Scientist: The target is a bacterial hydrogenase maturation protease: MTSNATPFTVQLRSDGYLVLPVSLAQRFFPADTLLAMPRGNELWLLPTRGPGGGGLLLKQRNPAGDRSVLVREVLHDDGPTGDLPAFWDDERGALRVALVPASSMTTQMTTHSFTDIS

The starting minibinder is: PSILEKIFEIIKRRFGDDSDEVREVYELLYELEKYSPEILSFVYRVLERFESKDEMSIEVLLEILERLLRVFQ

Here is the predicted structure of the unmutated complex.
């Protein structure tokens, strides 16, 4: 059994689009549709079977070929933006994105930035 | 009306209430409510979006509800 802790990074843009790297999107969302469900401090992305399958459409709008999906309607608050960690939960069939506020992640990002600050 | 009643209204309006599939949808909704009452708000938003697009079949709805149950089990 492969590890279910495969680390991924997705990007939540301030305009409400969630950007999935092309390799992640092709691997877990081959039909280019998903349900986006907020759950606690996570956003759960459940693949669906394609257009007409009840989900949001992933669009290739990034020059690198990444996929994007508008998640503003399911995220009612101004959530964190930027790079967010994600992992695939094989048991539940979902990509779980951690909604960690960028301003609250002072230890990791701030430490790396401030080691260079005079 | 409660969020569950609003969901039932959409389902009845769209699919009727005389099929085995509709009965199974109701059973799945009651199961989901036991795990998380807030999940019904999510289901309602999904149904509203898909009703406006006329893209929802009963088989798709069943699949979505079963997938959601797996999230909470």
């Amino acid at each position: 059994m492969t590890s279910n802790a495969t680390p991924f990074t997705v990007q939540l843009r301030s305009d409400g689009y969630l950007v999935l790297p092309v390799s992640l999107a092709q691997r877990f969302f081959p039909a280019d549709t998903l349900l986006a469900m907020p759950r606690g401090n996570e956003l759960w992305l459940l693949p669906t079977r394609g257009p007409g399958g009840g989900g949001l459409l992933l669009k290739q709008r990034n020059p690198a070929g990444d996929r994007s999906v508008l998640v503003r309607e399911v995220l009612h608050d101004d959530g964190p933006t930027g790079d967010l960690p994600a992992f695939w939960d094989d048991e539940r069939g979902a990509l779980r994105v951690a909604l960690v506020p960028a301003s609250s992640m002072t230890t990791q990002m701030t430490t790396h930035s401030f080691t260079d600050i005079s | 009306p409660s969020i569950l009643e609003k969901i039932f209204e959409i389902i009845k309006r769209r699919f009727g209430d005389d099929s085995d599939e509709v009965r199974e949808v109701y059973e799945l909704l009651y199961e989901l409510e036991k795990y998380s009452p807030e999940i019904l708000s999510f289901v309602y938003r999904v149904l509203e979006r898909f009703e406006s697009k006329d893209e929802m079949s009963i088989e798709v709805l069943l699949e979505i509800l079963e997938r959601l149950l797996r999230v909470f089990q």

Where do they meet?

Colleague: Binder helices 3 and 4 lie against target strands carrying L35, M37, R39, W44 and L46, beside a glycine-rich loop, G52 to G55, and another loop, D90 to R92. All the structures and outcomes here are computed predictions, unverified by measurement.

Scientist: Binder L68, in helix 4, rests on target M37. Is the L68→N variant predicted to retain less affinity than the starting design, our incumbent?

Colleague: Yes, less, and it finds no reliable placement. A polar amide is probably a poor partner for methionine's greasy side chain.

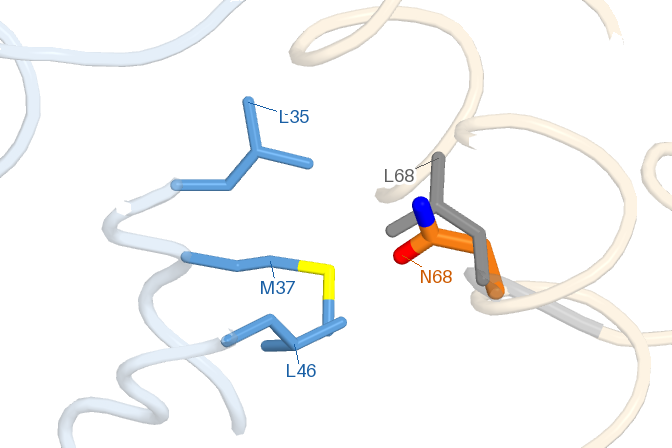
L68→N laid onto the earlier pose, with the old side chain gray, the new one orange, and target L35, M37 and L46 blue. The close-ups each come from a single predicted structure, whose polar contacts are dashed; the description keeps to bonds found in a majority of the models.

Scientist: In that helix, R67 hydrogen-bonds to the backbone of target P47 and G93, while V71 contacts target M37, R39, W44 and R92. Does R67→Y + L68→V + V71→M bind less well?

Colleague: Yes, less well in the prediction, with no dependable pose. Three neighbors change together, so the blame can't be assigned from this variant.

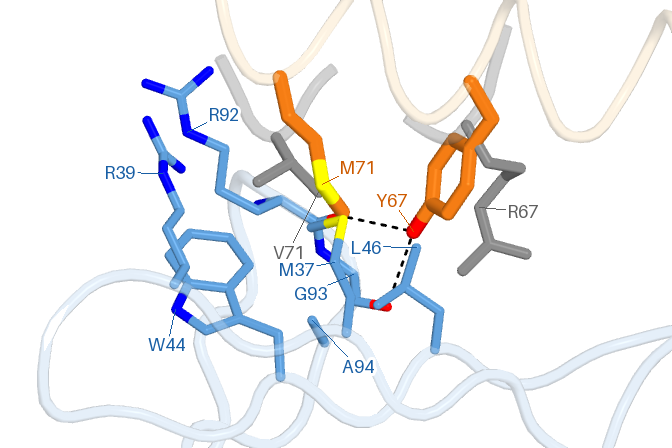
V71→M and R67→Y near target M37, R39, W44 and L46.

Scientist: Binder F50, in helix 3, lies against target G54. Does binding get worse or better with F50→H?

Colleague: Most likely neither. Histidine keeps that contact and adds a hydrogen bond to G54's backbone. The bond may only repay the cost of taking a polar ring out of water.

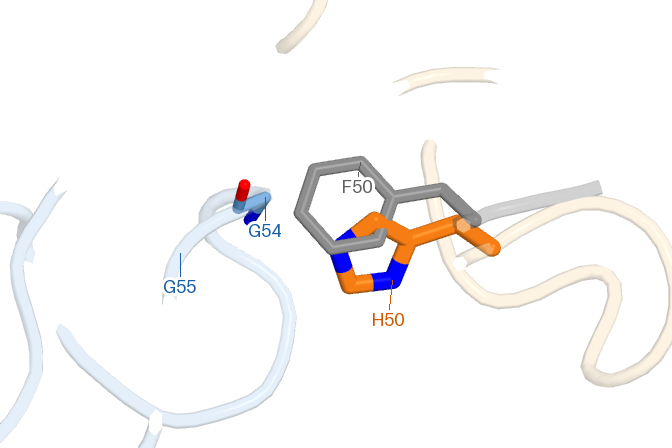
F50→H beside target G54 and G55.

Scientist: Binder F42, also in helix 3, covers target A36 and M37. Is it true that F42→I binds more poorly?

Colleague: Yes, that's the prediction, and its position on the target becomes uncertain. Isoleucine is hydrophobic too, but probably too short and branched to replace the flat ring.

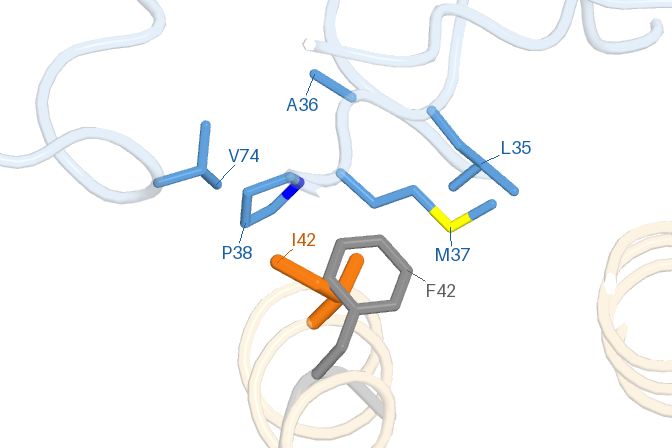
F42→I near target L35, A36 and M37.

Scientist: Does F42→N, over the same target residues, retain less affinity?

Colleague: Yes, less is expected, again without a settled pose. Asparagine offers neither the ring's area nor its nonpolar character, and this patch seems to want both.

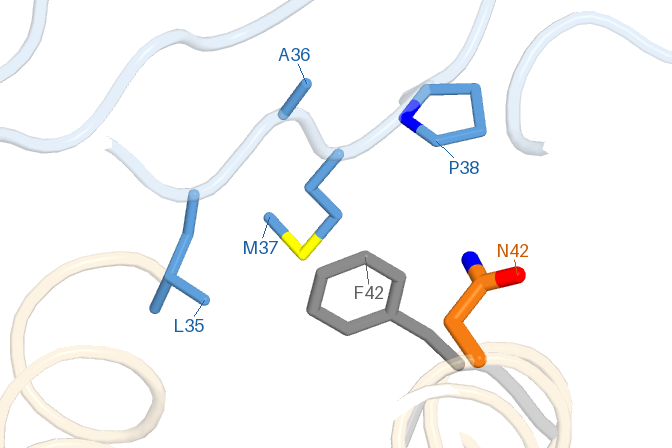
F42→N laid onto the earlier pose, near target L35, A36 and M37.

Scientist: Binder R49, in helix 3, leans on target L56. Does R49→L bind less well?

Colleague: Yes, predicted binding drops, and no convincing pose emerges. Leucine against leucine sounds reasonable, but arginine's reach or charge may matter here.

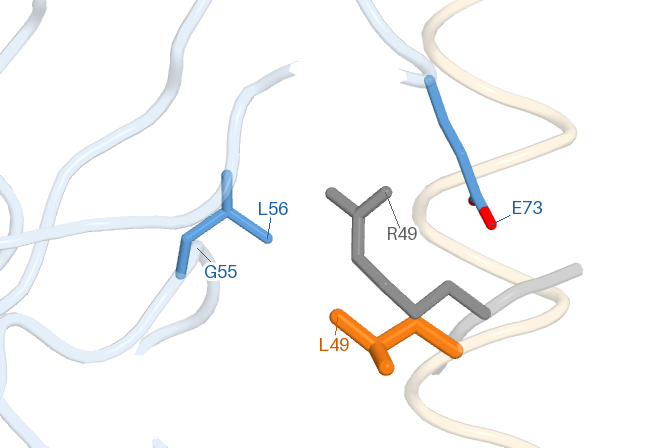
R49→L near target G55 and L56.

Scientist: Binder E63, in helix 4, forms a salt bridge with target R49. With F42 on target A36 and M37, and R67 bonded to the target's backbone, is binding worse or better for F42→L + E63→N + R67→I?

Colleague: Worse, most likely, with no trustworthy placement. The ring and both charged side chains go at once, so their effects can't be separated.

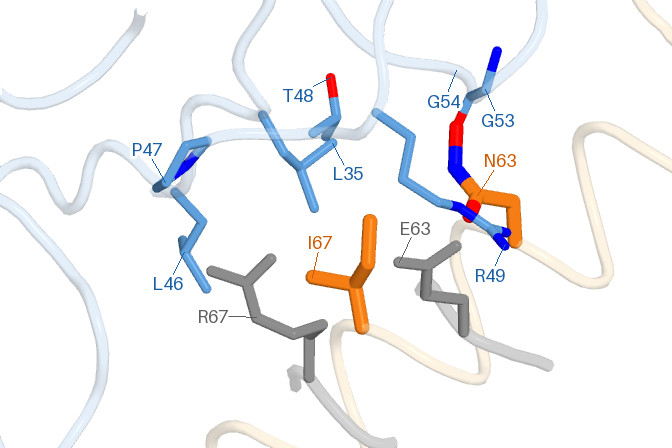
R67→I and E63→N near target L46, P47, T48 and R49.

Scientist: At the end of helix 4, R70 bonds to target E91's backbone, V71 sits on target M37, R39 and W44, and F72 meets target R39. Am I right that R70→E + V71→D + F72→E binds more poorly?

Colleague: You are, by the prediction, and the pose is unresolved. Acids might suit target R39 and R92, but they could be repelled by target D90 and E91, and they replace two nonpolar side chains.

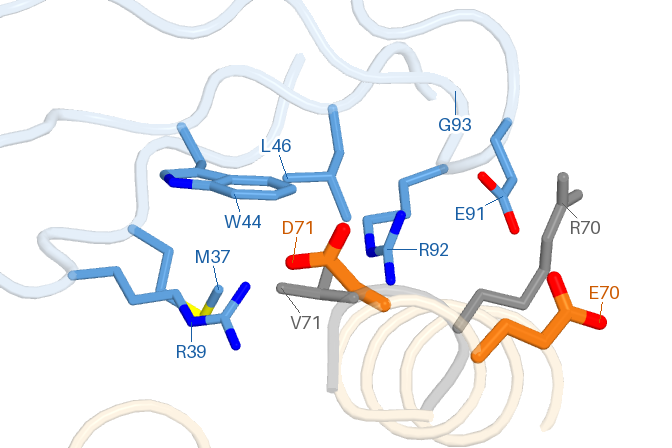
V71→D and R70→E laid onto the earlier pose, near target R39, W44, E91 and R92.

Scientist: Binder E55, in a loop, grazes target G52. Does E55→Q retain less affinity?

Colleague: No, predicted affinity is about the same. Glutamine just brushes target P51 and G52, so the charge probably matters little at this edge.

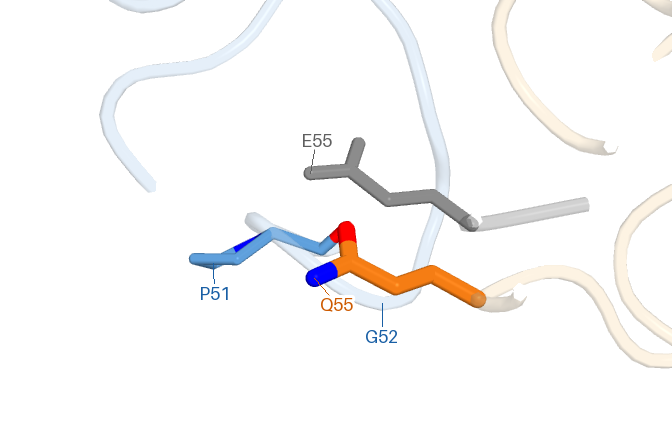
E55→Q beside target P51 and G52.

Scientist: Does R67→Y alone, replacing the arginine that bonds to target P47 and G93, bind less well?

Colleague: Yes, less well as modelled, with no reliable pose. The rigid ring may fit badly here, and this swap could by itself explain the earlier loss with L68→V and V71→M.

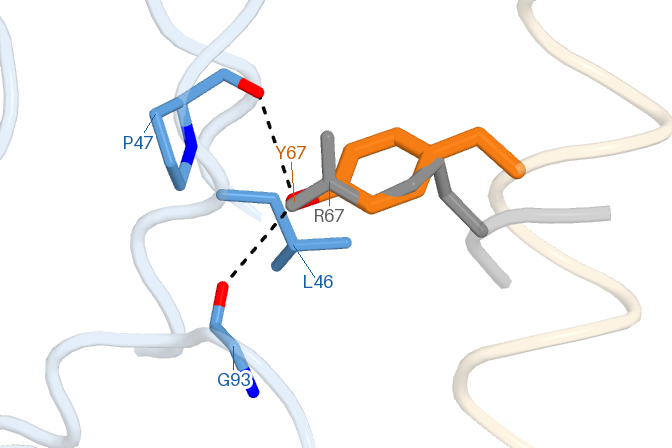
R67→Y near target L46, P47 and G93.

Scientist: Binder F50 touches target G54, R67 has those backbone bonds, and V71 lies on target M37, R39 and W44. Is binding worse or better with F50→M + R67→I + V71→A?

Colleague: Far better, most likely, and this becomes the incumbent. M50 lies along target G53 and G54, and I67 against target L46 and T48. A71 meets target W44 and L46 and keeps the backbone bond to target R39, while binder E63 gains a bond to target R49's backbone.

Smaller nonpolar side chains may let helix 4 sit more snugly, but no swap can claim the credit alone. R67→I also appeared in a losing variant, so its company matters.

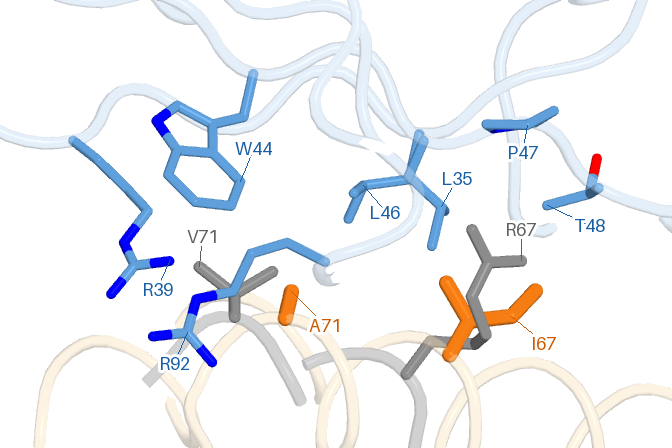
V71→A and R67→I near target R39, W44, L46 and T48.

Scientist: Binder R49 now only skims target G53 through L56. Is it true that R49→T binds more poorly?

Colleague: Yes, it's predicted to, even though threonine settles against target G54. The contacts don't explain the loss, though threonine generally suits helices less well than arginine.

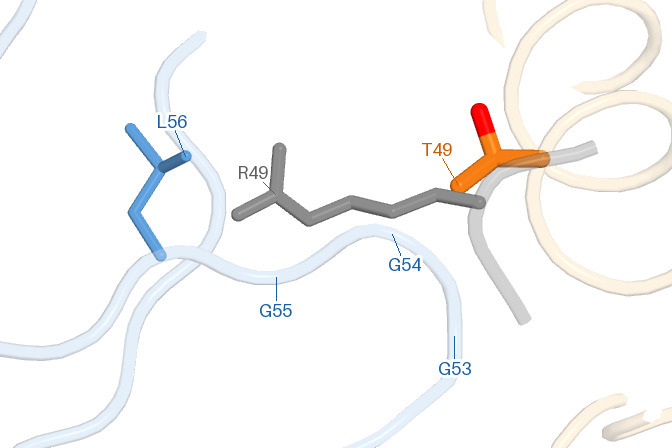
R49→T beside target G53, G54, G55 and L56.

Scientist: Binder R49 and M50 face that glycine loop, and L68 touches target M37. Does R49→N + M50→Y + L68→V retain less affinity?

Colleague: Yes, far less is predicted, and no clear pose survives. Losing arginine, adding a bulky ring and shortening leucine could each contribute.

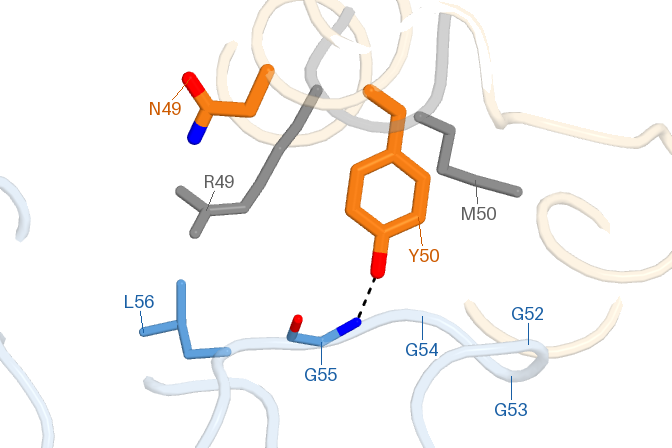
M50→Y and R49→N beside target G52 through L56.

Scientist: Binder K53, in helix 3, makes only glancing contact with target G53. Does K53→R bind less well?

Colleague: No, it's predicted to bind better and becomes the incumbent. Arginine rests on target G54 and hydrogen-bonds to target G55's backbone. Glycines leave their backbone exposed, which plausibly suits arginine's long reach and multiple hydrogen-bond donors.

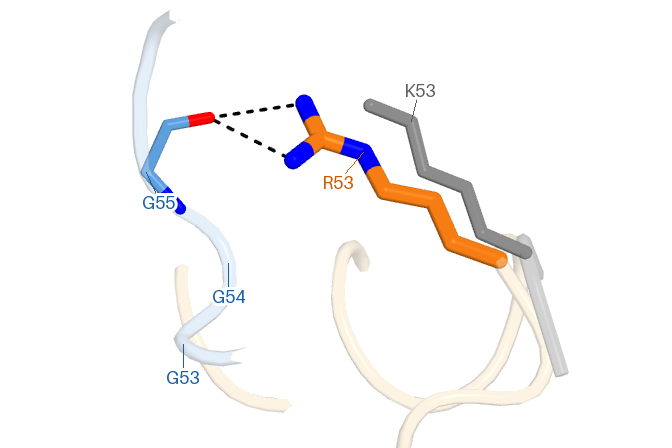
K53→R beside target G53, G54 and G55.

Scientist: Binder F72 now presses on target M37 and R39. Is binding worse or better with F72→V?

Colleague: Better, most likely, so it's carried forward too. Valine hardly reaches target R39, but binder I39 regains contact with target M37. Removing the ring may make room for that packing.

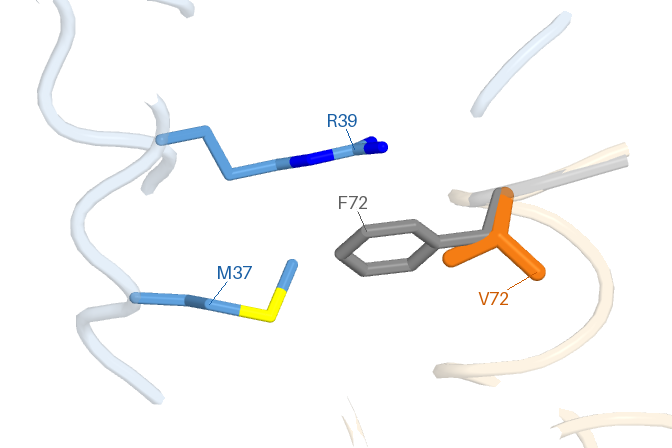
F72→V near target M37 and R39.

Scientist: In the binder's loop, D54 has no lasting target contact and E55 rests on target G52. Binder L68 still meets target M37. Is it true that D54→G + E55→M + L68→F binds more poorly?

Colleague: Yes, that's the expectation. Yet M55 touches target P51 and G52, F68 spans target L35, M37 and L46, and binder V46 reaches target L35 and G54. Binder G54 stays clear of the target.

Meanwhile, binder F42 trades target L35 and A36 for P38. The new ring may displace it, or glycine may loosen the loop. Extra contacts don't guarantee a better fit.

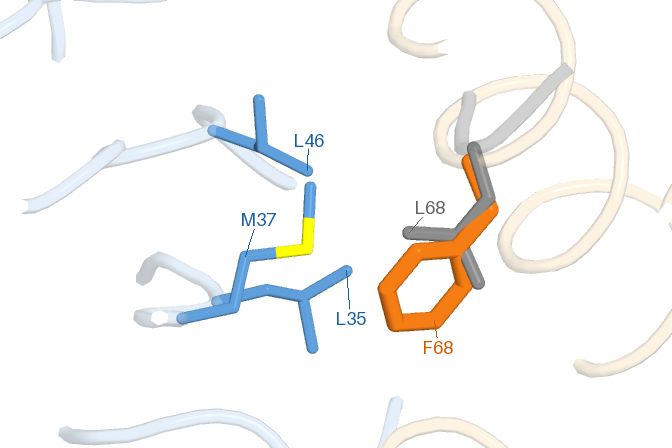
L68→F near target L35, M37 and L46.

Scientist: Binder R49 currently lies on target G54. Does R49→Y retain less affinity?

Colleague: Yes, far less by the prediction. Tyrosine only grazes target G54 and G55. Binder V60 picks up target G53, but binder M50, R53 and E55 lose their respective contacts with target G53, G55 and G52. The ring seems to disturb the grip along that loop.

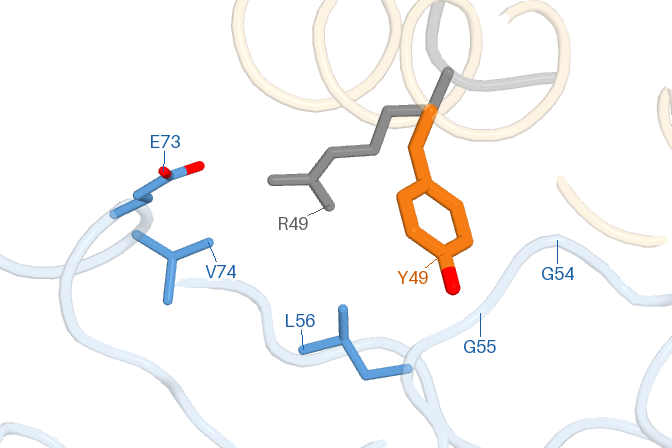
R49→Y near target G54, G55 and L56.

Scientist: Binder M50 sits against target G53. Does M50→L bind less well?

Colleague: Yes, much less well as modelled. Leucine touches target G54 instead, and binder I64 loses target L35. Methionine's flexible chain may follow the loop better, though the earlier design accommodated rings here, and these small contact changes hardly explain so large a drop.

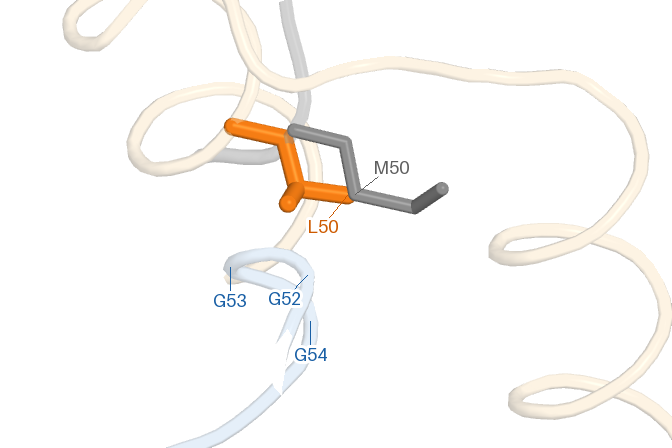
M50→L beside target G52, G53 and G54.

Scientist: Binder F42 covers target L35, A36 and M37, while its helix neighbors Y44 and R45 make no steady target contact. Is binding worse or better with F42→V + Y44→L + R45→L?

Colleague: Worse, most likely. V42 keeps only target M37, L44 stays out of contact, and L45 brushes target E73 and V74. Binder L68 gains target L35. Losing the ring is the likeliest cause, given the single swaps at 42, but it isn't isolated here.

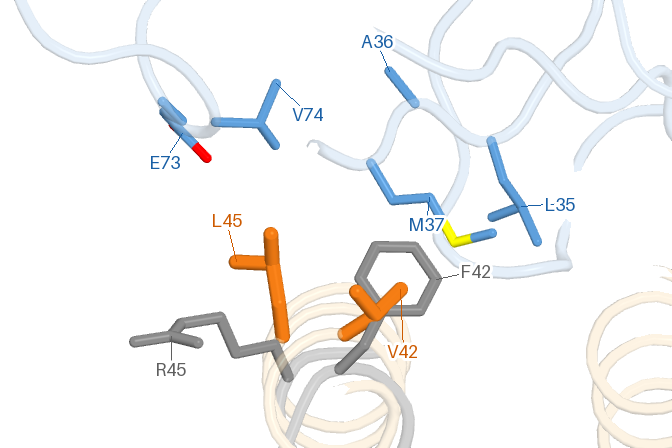
F42→V and R45→L near target L35, A36, M37, E73 and V74.

Scientist: Which design is best overall?

Colleague: The one carrying F50→M + K53→R + R67→I + V71→A + F72→V. It has a confidently modelled interface and far better predicted binding than the start. Its sequence is: PSILEKIFEIIKRRFGDDSDEVREVYELLYELEKYSPEILSFVYRVLERMESRDEMSIEVLLEILEILLRAVQ

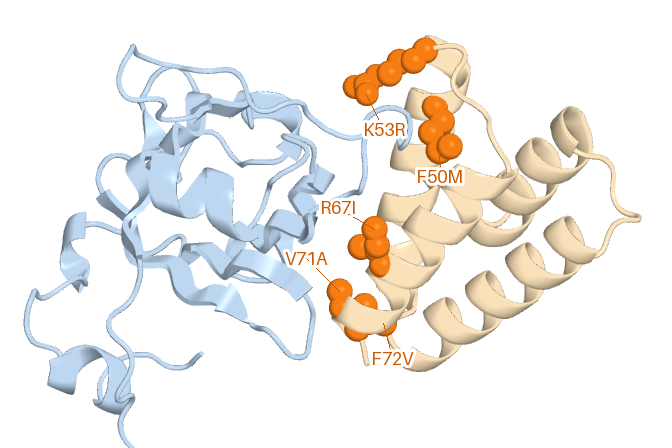
The final complex, with the target pale blue, the binder pale orange, and side chains changed from the start as orange spheres.

Scientist: What does this target want from a binder?

Colleague: The predictions favor nonpolar cover for target L35, A36 and M37, supplied by binder I39, F42, I64 and L68, with the ring at 42 retained. Binder I67 and A71, which arrived together with M50, cover target L46, T48 and W44. At 72, valine is preferred to phenylalanine.

Along the target's glycine loop, they favor long, flexible side chains: binder R49, M50 and R53. Hydrogen bonds to the target's backbone complete the interface, from binder R53 to G55, E63 to R49, R70 to D90 and E91, and A71 to R39.

They argue against smaller side chains at binder 42, replacing arginine at 49, leucine at 50, tyrosine at 67, asparagine at 68, and a cluster of acids at the end of helix 4.